Mutations in an antibody Fv modelled against a Myxococcota glutaredoxin

The target was a glutaredoxin from Myxococcota, or possibly one domain of it, belonging to a family of small thiol redox proteins.

Target sequence: MKLALYKYDTCGYCARVLRTIRSMGLEDRIELRDVLRDPARREELFEARGRGTVPVLRIEDDAGAVRWMGESRDIVTWLETTFG

Starting Fv: VH: QVQLQQSDAELVKPGASVKISCKASGYTYTNIAMHWVKQKPEQGLEWIGYIQISYGNTKYNEKFKGKATLTADKSSSTAYMQLNSLTSEDSAVYFCKMGMKDYWGQGTTLTVSS VL: DIVMTQSQKFMSTSLGNRVSVTCKASQNVIGWLAWFQQKPGQSPKTLIYSATTRQSGVPDRFTGSGSGTDFTLTINNVQSEDLAEYFCQQQYSVPLTFGGGTKLEIK

Computed backbone of the complex, before any changes:
Amino acid sequence: MKLALYKYDTCGYCARVLRTIRSMGLEDRIELRDVLRDPARREELFEARGRGTVPVLRIEDDAGAVRWMGESRDIVTWLETTFG
Amino acid sequence: QVQLQQSDAELVKPGASVKISCKASGYTYTNIAMHWVKQKPEQGLEWIGYIQISYGNTKYNEKFKGKATLTADKSSSTAYMQLNSLTSEDSAVYFCKMGMKDYWGQGTTLTVSS
Amino acid sequence: DIVMTQSQKFMSTSLGNRVSVTCKASQNVIGWLAWFQQKPGQSPKTLIYSATTRQSGVPDRFTGSGSGTDFTLTINNVQSEDLAEYFCQQQYSVPLTFGGGTKLEIK
């Protein structure tokens, strides 16, 4: 399972998810993708989600199926349920 | 080369429904959000909503909830927009578009006439 | 809803001049801003996305600038084919609202 979080440095909702990642020790499990510094990450987010709103967790399972999860509360809940 | 082909122009009576299609081809992405945009003559552009073709997830502009219903057929890479309870205010050109780079369909003209 | 305002509905210029089309958002859209060109009878065409990134095939005389709430499309060395209407759109938060448009006329 491959995980990526779309974020930017000054995003308050992103900070909530990042605190959860740190508290659960998941830093090595979740790739960070900065949508302000990396135009390619910006483009792929919009193409998949239809909007630029972050945070978004990209979840790729072992079969290669991809899920895009928005809303910081939902992401936090998913992380706690999946790895807790 | 990405191409978006929309269905032909429609002339319909008030109170009817219409279903406009948008077929995507020539793209390299498997997960596509297809957007719909309304343009009335001499007026600006209005965002209606999008559908993620692979998963069927939708978001609507609240103004168009109840008016527009977005669906998709993943196997044919086709998005659909159904417009219900048509009035003259629904007469417009409707565009589909894809992605941030905005590949636009050619537009479908809807005329609602008594 | 985030209101996008293009304060000038019409602009008039001469060939070779520089023009600036402005767009203001009622809320911070960061850099999620696109500019479209629409010629009569045609679909809109993307000029700029992500506030500053030029779409492939768009001449470098078109530049986008700004962030947050204030954005500008600058057309340097205006050509006759630039006669069109120009729209901004924020792409940050649904509904993805457009500006009212700015029609560019060439004397």
């Amino acid at each position: 399972m491959k995980l990526a979080l779309y974020k930017y440095d000054t995003c308050g909702y992103c900070a909530r998810v990042l605190r959860t990642i740190r508290s659960m020790g998941l830093e090595d499990r979740i790739e960070l993708r900065d949508v302000l510094r990396d135009p390619a990450r910006r483009e792929e987010l919009f193409e998949a989600r239809g909007r630029g709103t972050v945070p978004v967790l990209r979840i790729e399972d072992d079969a290669g199926a991809v899920r895009w999860m928005g809303e910081s509360r939902d992401i936090v809940t998913w992380l706690e349920t999946t790895f807790g | 080369q990405v191409q978006l082909q929309q269905s032909d122009a429609e002339l319909v009576k008030p109170g009817a429904s219409v279903k406009i299609s948008c077929k995507a081809s020539g793209y390299t992405y498997t997960n596509i959000a297809m957007h719909w945009v309304k343009q009335k003559p001499e007026q600006g552009l209005e965002w209606i909503g999008y559908i993620q073709i692979s998963y069927g997830n939708t978001k609507y502009n609240e103004k168009f909830k109840g008016k527009a219903t977005l669906t998709a057929d993943k196997s044919s890479s086709t998005a659909y927009m159904q417009l219900n309870s048509l009035t003259s205010e629904d007469s417009a050109v409707y565009f589909c578009k894809m992605g941030m780079k905005d590949y636009w369909g050619q537009g479908t003209t809807l005329t609602v006439s008594s | 809803d985030i209101v996008m305002t293009q304060s000038q509905k019409f602009m008039s210029t001469s060939l070779g001049n520089r023009v600036s089309v402005t767009c203001k958002a009622s809320q911070n859209v960061i850099g999620w801003l696109a500019w479209f060109q629409q010629k009569p009878g045609q679909s809109p065409k993307t000029l700029i996305y992500s506030a500053t990134t030029r779409q492939s095939g768009v001449p470098d005389r078109f530049t986008g600038s700004g962030s947050g709430t204030d954005f500008t499309l600058t057309i340097n060395n205006v050509q006759s084919e630039d006669l069109a209407e120009y729209f901004c759109q924020q792409q940050y938060s649904v509904p993805l609202t457009f500006g009212g448009g700015t029609k560019l006329e060439i004397k």

The site centred on a target helix bearing Pro39, Arg42, Glu43, Leu45, Phe46, Glu47, Ala48 and Arg49, and on the following loop, Gly50 to Thr53. Tyr8, Val35 and Leu36 in other loops and Val66 in a strand lay nearby. Binder residues are marked HC (heavy chain) or LC (light chain), and unmarked residues are the target's. Numbering is sequential along each chain rather than by an antibody scheme.

Nothing here was made or assayed, and all structures and binding effects are predictions. Each variant was built on, and compared with, the best design so far, called the reference.

Introduced into the starting Fv, HC p.Ala33Glu + HC p.Gly99Val gave a compromised predicted affinity. HC Ala33 in CDR-H1 had shared a backbone hydrogen bond with Glu47, and HC Gly99 in CDR-H3 had grazed Phe46 and Glu47. The variant could not be placed reliably on the target. An acid beside Glu47 may have been repelled, or the valine may have lacked room, but the effects were not separable. The reference was unchanged.

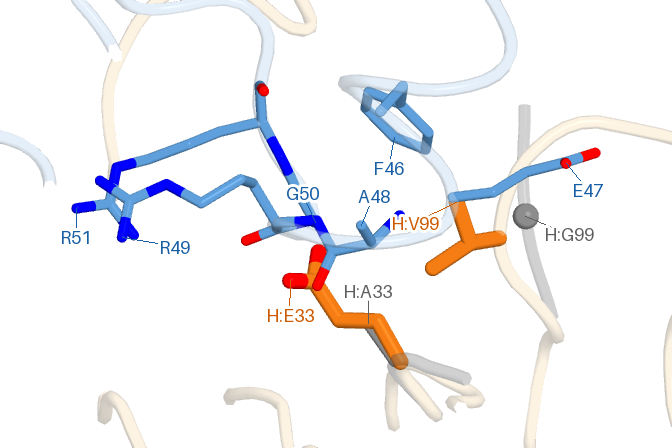
HC p.Ala33Glu + HC p.Gly99Val laid onto the earlier pose near Phe46 to Arg51, with old side chains gray, new ones orange and target residues blue. Only one of the repeated predictions is pictured each time, with dashes for its possible hydrogen bonds; only those that persist from model to model count as bonds in the text.

The thing to know about LC p.Tyr92Leu was that it strengthened the predicted interaction. In CDR-L3, the tyrosine had rested against Gly52 and Thr53 and hydrogen-bonded to Thr53 through its backbone. Leucine gave up the packing on Thr53, kept the rest and added a backbone hydrogen bond with Gly52. Because glycine leaves the main chain exposed, the smaller side chain may have let the two backbones pair more closely. This variant became the reference.

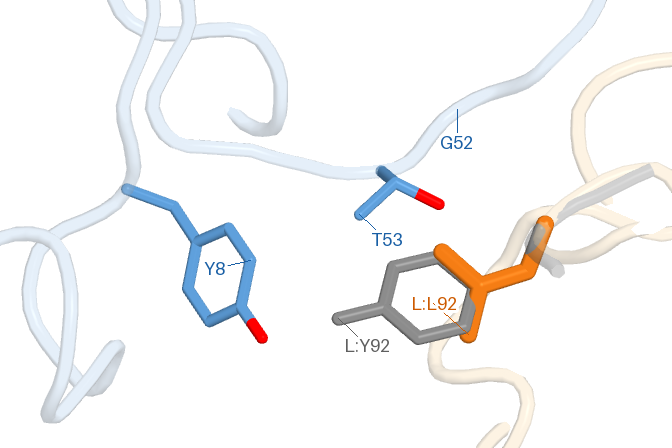
LC p.Tyr92Leu beside Tyr8, Gly52 and Thr53.

For HC p.Tyr55Val + LC p.Tyr49Val, the model indicated a stronger interface. HC Tyr55 in CDR-H2 had hydrogen-bonded to the backbone of Val66, while the framework residue LC Tyr49 had lain against Glu43 and hydrogen-bonded to it. Neither valine kept a consistent hold on the target, so the contacts did not explain the gain. The tyrosine bonds were evidently dispensable, though neither mutation could be credited alone. Both were carried forward.

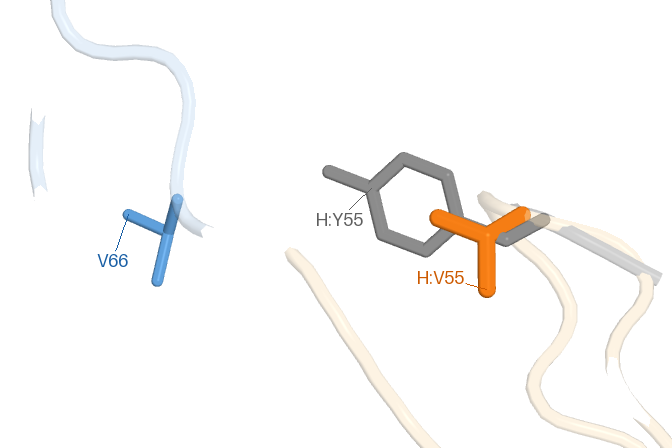
HC p.Tyr55Val with Val66.

HC p.Tyr29His + LC p.Leu92Tyr was annotated as probably a much worse binder. HC Tyr29 in CDR-H1 by then only brushed Glu43 and Glu47, and histidine had no lasting contact. The restored LC Tyr92 kept the backbone bonds and regained packing on Thr53, and LC Val94 came against Arg51. The loss agreed with the earlier preference for leucine over tyrosine, but the histidine may have contributed, and the contacts did not account for its size. Neither mutation was kept.

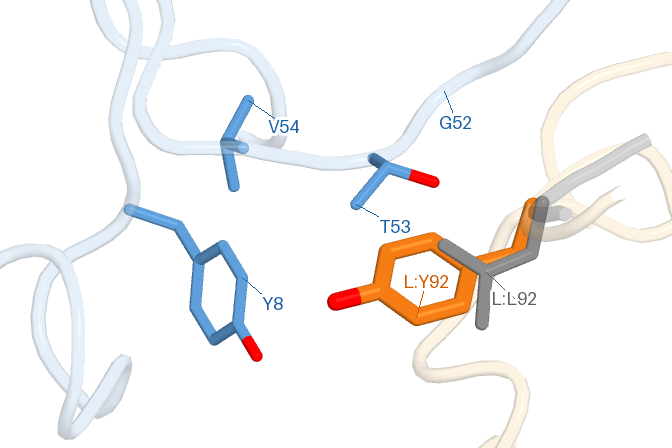
LC p.Leu92Tyr near Tyr8, Gly52, Thr53 and Val54.

HC p.Ile32Lys likely disfavored complex formation, by a large margin. The CDR-H1 isoleucine had scarcely reached Glu47, whereas lysine lay against Glu43 and the pose shifted. HC His35 lost Phe46 and Gly50, and HC Ala33 traded its bond to the backbone of Glu47 for other contacts with that residue, while HC Tyr50 moved onto Phe46. A positive charge might seem suited to these glutamates, but no salt bridge appeared, and the rearrangement probably cost more than it returned. The reference stood.

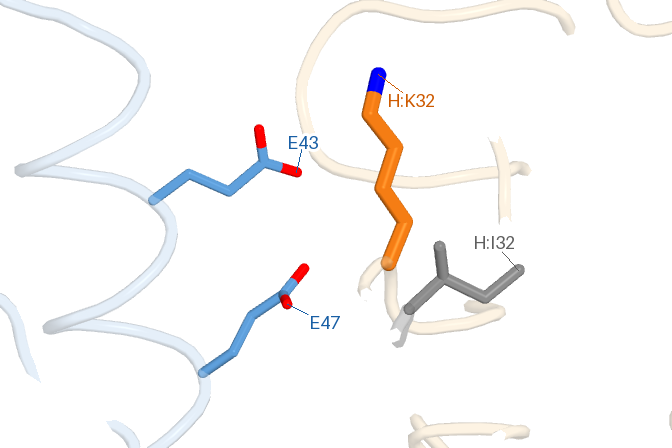
HC p.Ile32Lys near Glu43 and Glu47, with the old binder laid onto the new pose.

Per the model, binding after LC p.Leu92Ile moved sharply downward from the reference. Isoleucine held the hydrogen bonds to Thr53 but lost both the packing on Gly52 and the backbone bond to it. The two residues are isomers, but isoleucine branches at the beta carbon, next to the main chain, which plausibly hindered close approach to Gly52. Leucine was retained.

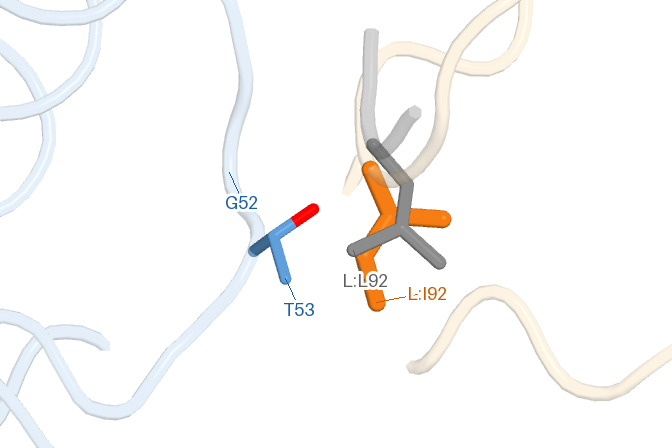
LC p.Leu92Ile beside Gly52 and Thr53.

Introduced into the reference, HC p.Ile32Thr lowered the predicted affinity. Threonine made only glancing contact with Glu47, just as isoleucine had, so the contacts offered no explanation. With both lysine and threonine faring worse, the hydrophobic isoleucine may have been supporting CDR-H1 itself. It stayed in place.

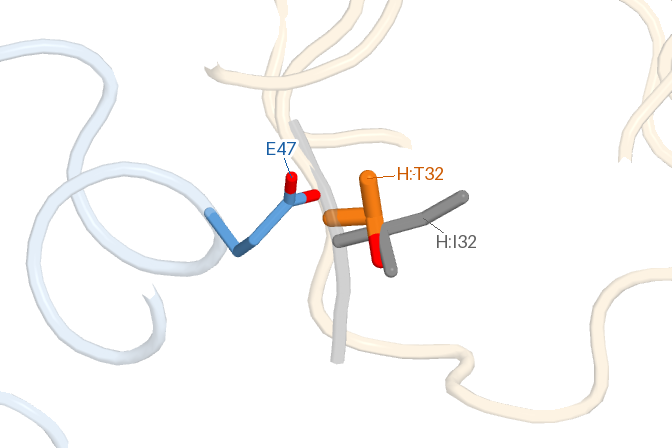
HC p.Ile32Thr near Glu47.

The main point about LC p.Gln91Val was that it greatly weakened the predicted interaction. The CDR-L3 glutamine had leaned on the ring of Phe46 and formed a backbone hydrogen bond with Gly52, linking the target's helix and loop. With valine, no dependable pose emerged. A short, branched side chain may have been unable to reach Phe46 while preserving that backbone geometry. The mutation was dropped.

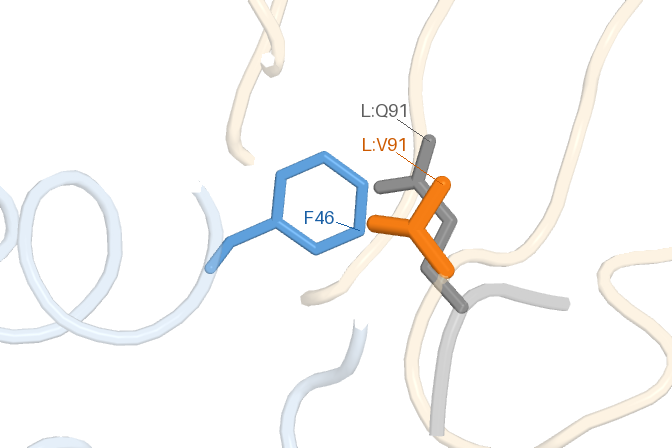
LC p.Gln91Val beside Phe46.

For LC p.Gln91Lys + LC p.Leu92Glu, the model indicated a far weaker interface. The original pair had covered Phe46 and paired with the backbone of Gly52 and Thr53, but the charged pair left the binding mode uncertain. Charges are costly to strip of water against an aromatic ring and bare main chain, which may explain the result, although blame could not be assigned to either. The reference was unchanged.

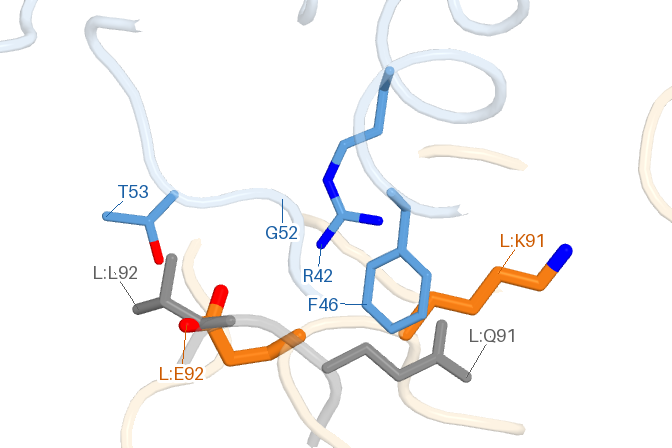
LC p.Gln91Lys + LC p.Leu92Glu near Arg42, Phe46, Gly52 and Thr53.

The annotation for HC p.Gly99Ala read as probably a far worse binder. Glycine had only skimmed Phe46 and Glu47, and alanine pressed against Glu47. That even a methyl group was penalized suggested a tight space, or a CDR-H3 conformation that needed glycine. Either reading also fitted the earlier variant carrying valine here. Glycine was kept.

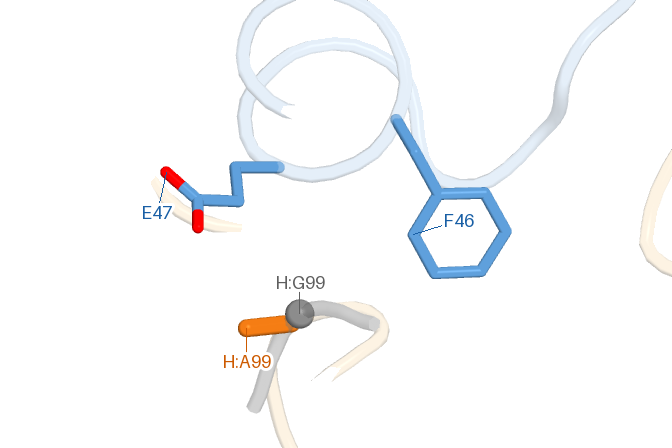
HC p.Gly99Ala beside Phe46 and Glu47.

LC p.Trp32Phe likely favored complex formation. The CDR-L1 tryptophan had touched Val35, Arg42, Leu45, Phe46 and Gly52, and phenylalanine kept Val35, Arg42 and Gly52. Around it, the LC Gly31 backbone gained a hydrogen bond to Arg42, LC Ser50 bonded to the backbone of Pro39, and LC Val49 met Glu43. Meanwhile HC Ala33 lost its backbone bond with Glu47, HC Tyr50 its packing on Arg49, and HC Lys101 its packing on Glu43. The smaller ring seemed to let the light chain settle closer to the helix, at some expense to the heavy chain. This variant became the reference.

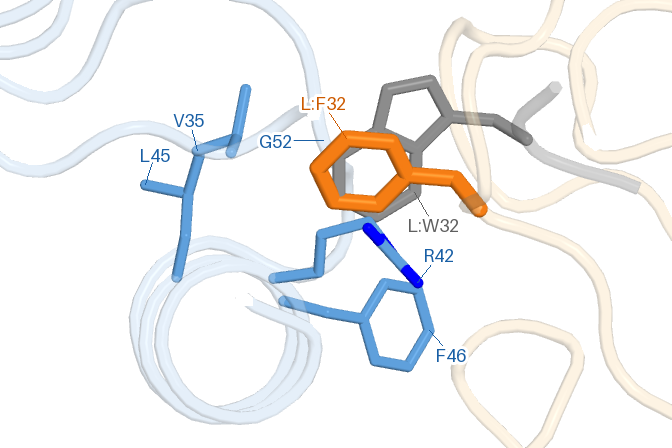
LC p.Trp32Phe among Val35, Arg42, Leu45, Phe46 and Gly52.

Per the model, binding after HC p.Met100Ala + LC p.Leu92Phe moved upward. HC Met100 in CDR-H3 had started against Arg42, Glu43 and Phe46, but by then only grazed Glu47. Alanine sat against Phe46 and hydrogen-bonded to Glu47 through its backbone, perhaps because a short side chain let the loop approach. LC Phe92 kept the backbone pairing with Gly52 and Thr53 and added packing on Thr53, though a further hydrogen bond to Thr53 was lost. LC Phe32 also reached Leu45, and LC Val94 reached Arg51. The gain could not be divided between the mutations, and both were carried forward.

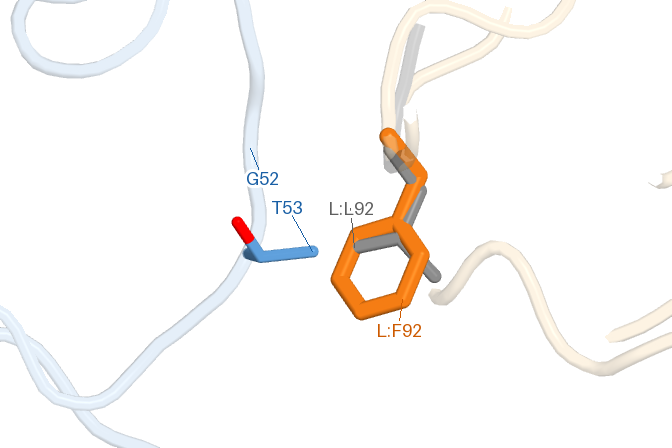
LC p.Leu92Phe beside Gly52 and Thr53.

Introduced into this reference, LC p.Gly31Asn severely compromised the predicted affinity. The CDR-L1 glycine had hydrogen-bonded to Arg42 through its backbone, and with asparagine the complex could not be modelled with confidence. A side chain here may have crowded Arg42 or altered the loop that presented the backbone to it. The mutation was not kept.

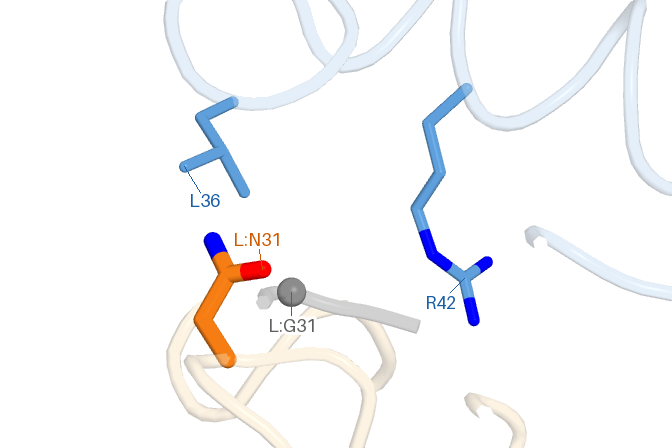
LC p.Gly31Asn near Leu36 and Arg42.

What mattered about LC p.Gln91Tyr was that it weakened the predicted interaction considerably. Tyrosine preserved the contacts with Phe46 and Gly52, and added packing and a hydrogen bond at Glu43, to which LC Ser50 also bonded. However, LC Thr53 lost its own bond and packing with Glu43, and LC Phe32 left Leu45. The bulky ring apparently won its contacts by displacing its neighbours'. Glutamine, slender and uncharged, remained.

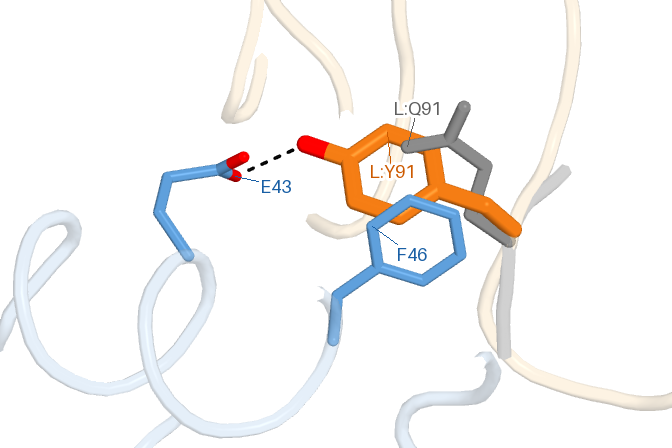
LC p.Gln91Tyr beside Glu43 and Phe46.

For LC p.Gly31Phe, the model indicated a much weaker interface. Where glycine had offered its backbone to Arg42, phenylalanine left no trustworthy pose. Since a polar and an aromatic replacement behaved alike, the likelier cause was lack of space or a need for glycine's flexibility. The reference stood.

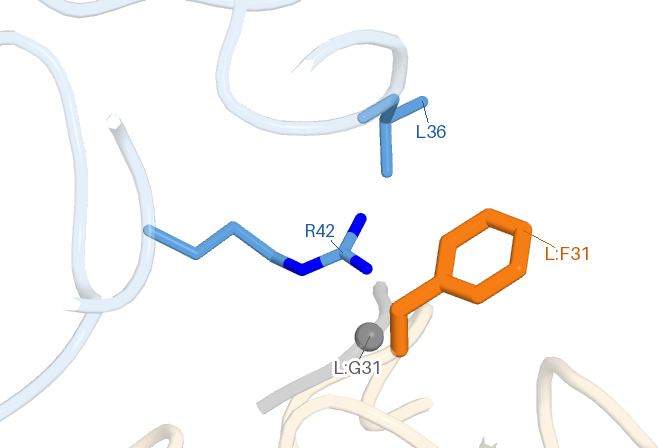
LC p.Gly31Phe near Leu36 and Arg42.

The best design overall carried HC p.Tyr55Val + HC p.Met100Ala + LC p.Trp32Phe + LC p.Tyr49Val + LC p.Tyr92Phe. It was predicted to bind far better than the starting Fv, with a confidently modelled interface.

Final Fv: VH: QVQLQQSDAELVKPGASVKISCKASGYTYTNIAMHWVKQKPEQGLEWIGYIQISVGNTKYNEKFKGKATLTADKSSSTAYMQLNSLTSEDSAVYFCKMGAKDYWGQGTTLTVSS VL: DIVMTQSQKFMSTSLGNRVSVTCKASQNVIGFLAWFQQKPGQSPKTLIVSATTRQSGVPDRFTGSGSGTDFTLTINNVQSEDLAEYFCQQQFSVPLTFGGGTKLEIK

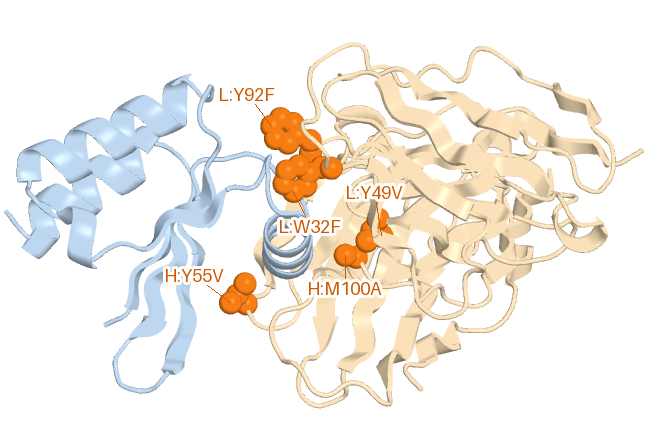
The whole final complex, with the target pale blue, the binder pale orange and side chains that differ from the start as orange spheres.

The predictions favored a binder that surrounded Phe46 with uncharged side chains, here HC His35, HC Ala100, LC Gln91 and LC Leu96, and paired its CDR-L3 backbone with Gly52 and Thr53. That meant glutamine at LC 91, and at LC 92 a hydrophobic residue without beta branching: leucine, or phenylalanine as tried alongside HC Ala100. At LC 32 they preferred phenylalanine to tryptophan against Val35, Arg42, Leu45 and Gly52, with LC Ile30 covering Tyr8 and Leu36. The helix's charged residues were met by neutral hydrogen-bonding groups: LC Gly31 and LC Ser50 for Arg42, LC Thr53 for Glu43, and the HC Ala100 backbone for Glu47. HC Tyr50 and HC Gln52 bonded to the backbone at the helix's end.

The predictions argued against adding side chains at LC Gly31 or HC Gly99, putting polar residues in place of HC Ile32, and bringing branching, bulk or a charged pair to LC 91 or the CDR-L3 stretch it began. Extra contacts were no guarantee of better predicted binding, and the favored changes mostly trimmed large side chains, probably leaving room for the binder's backbone to meet the target.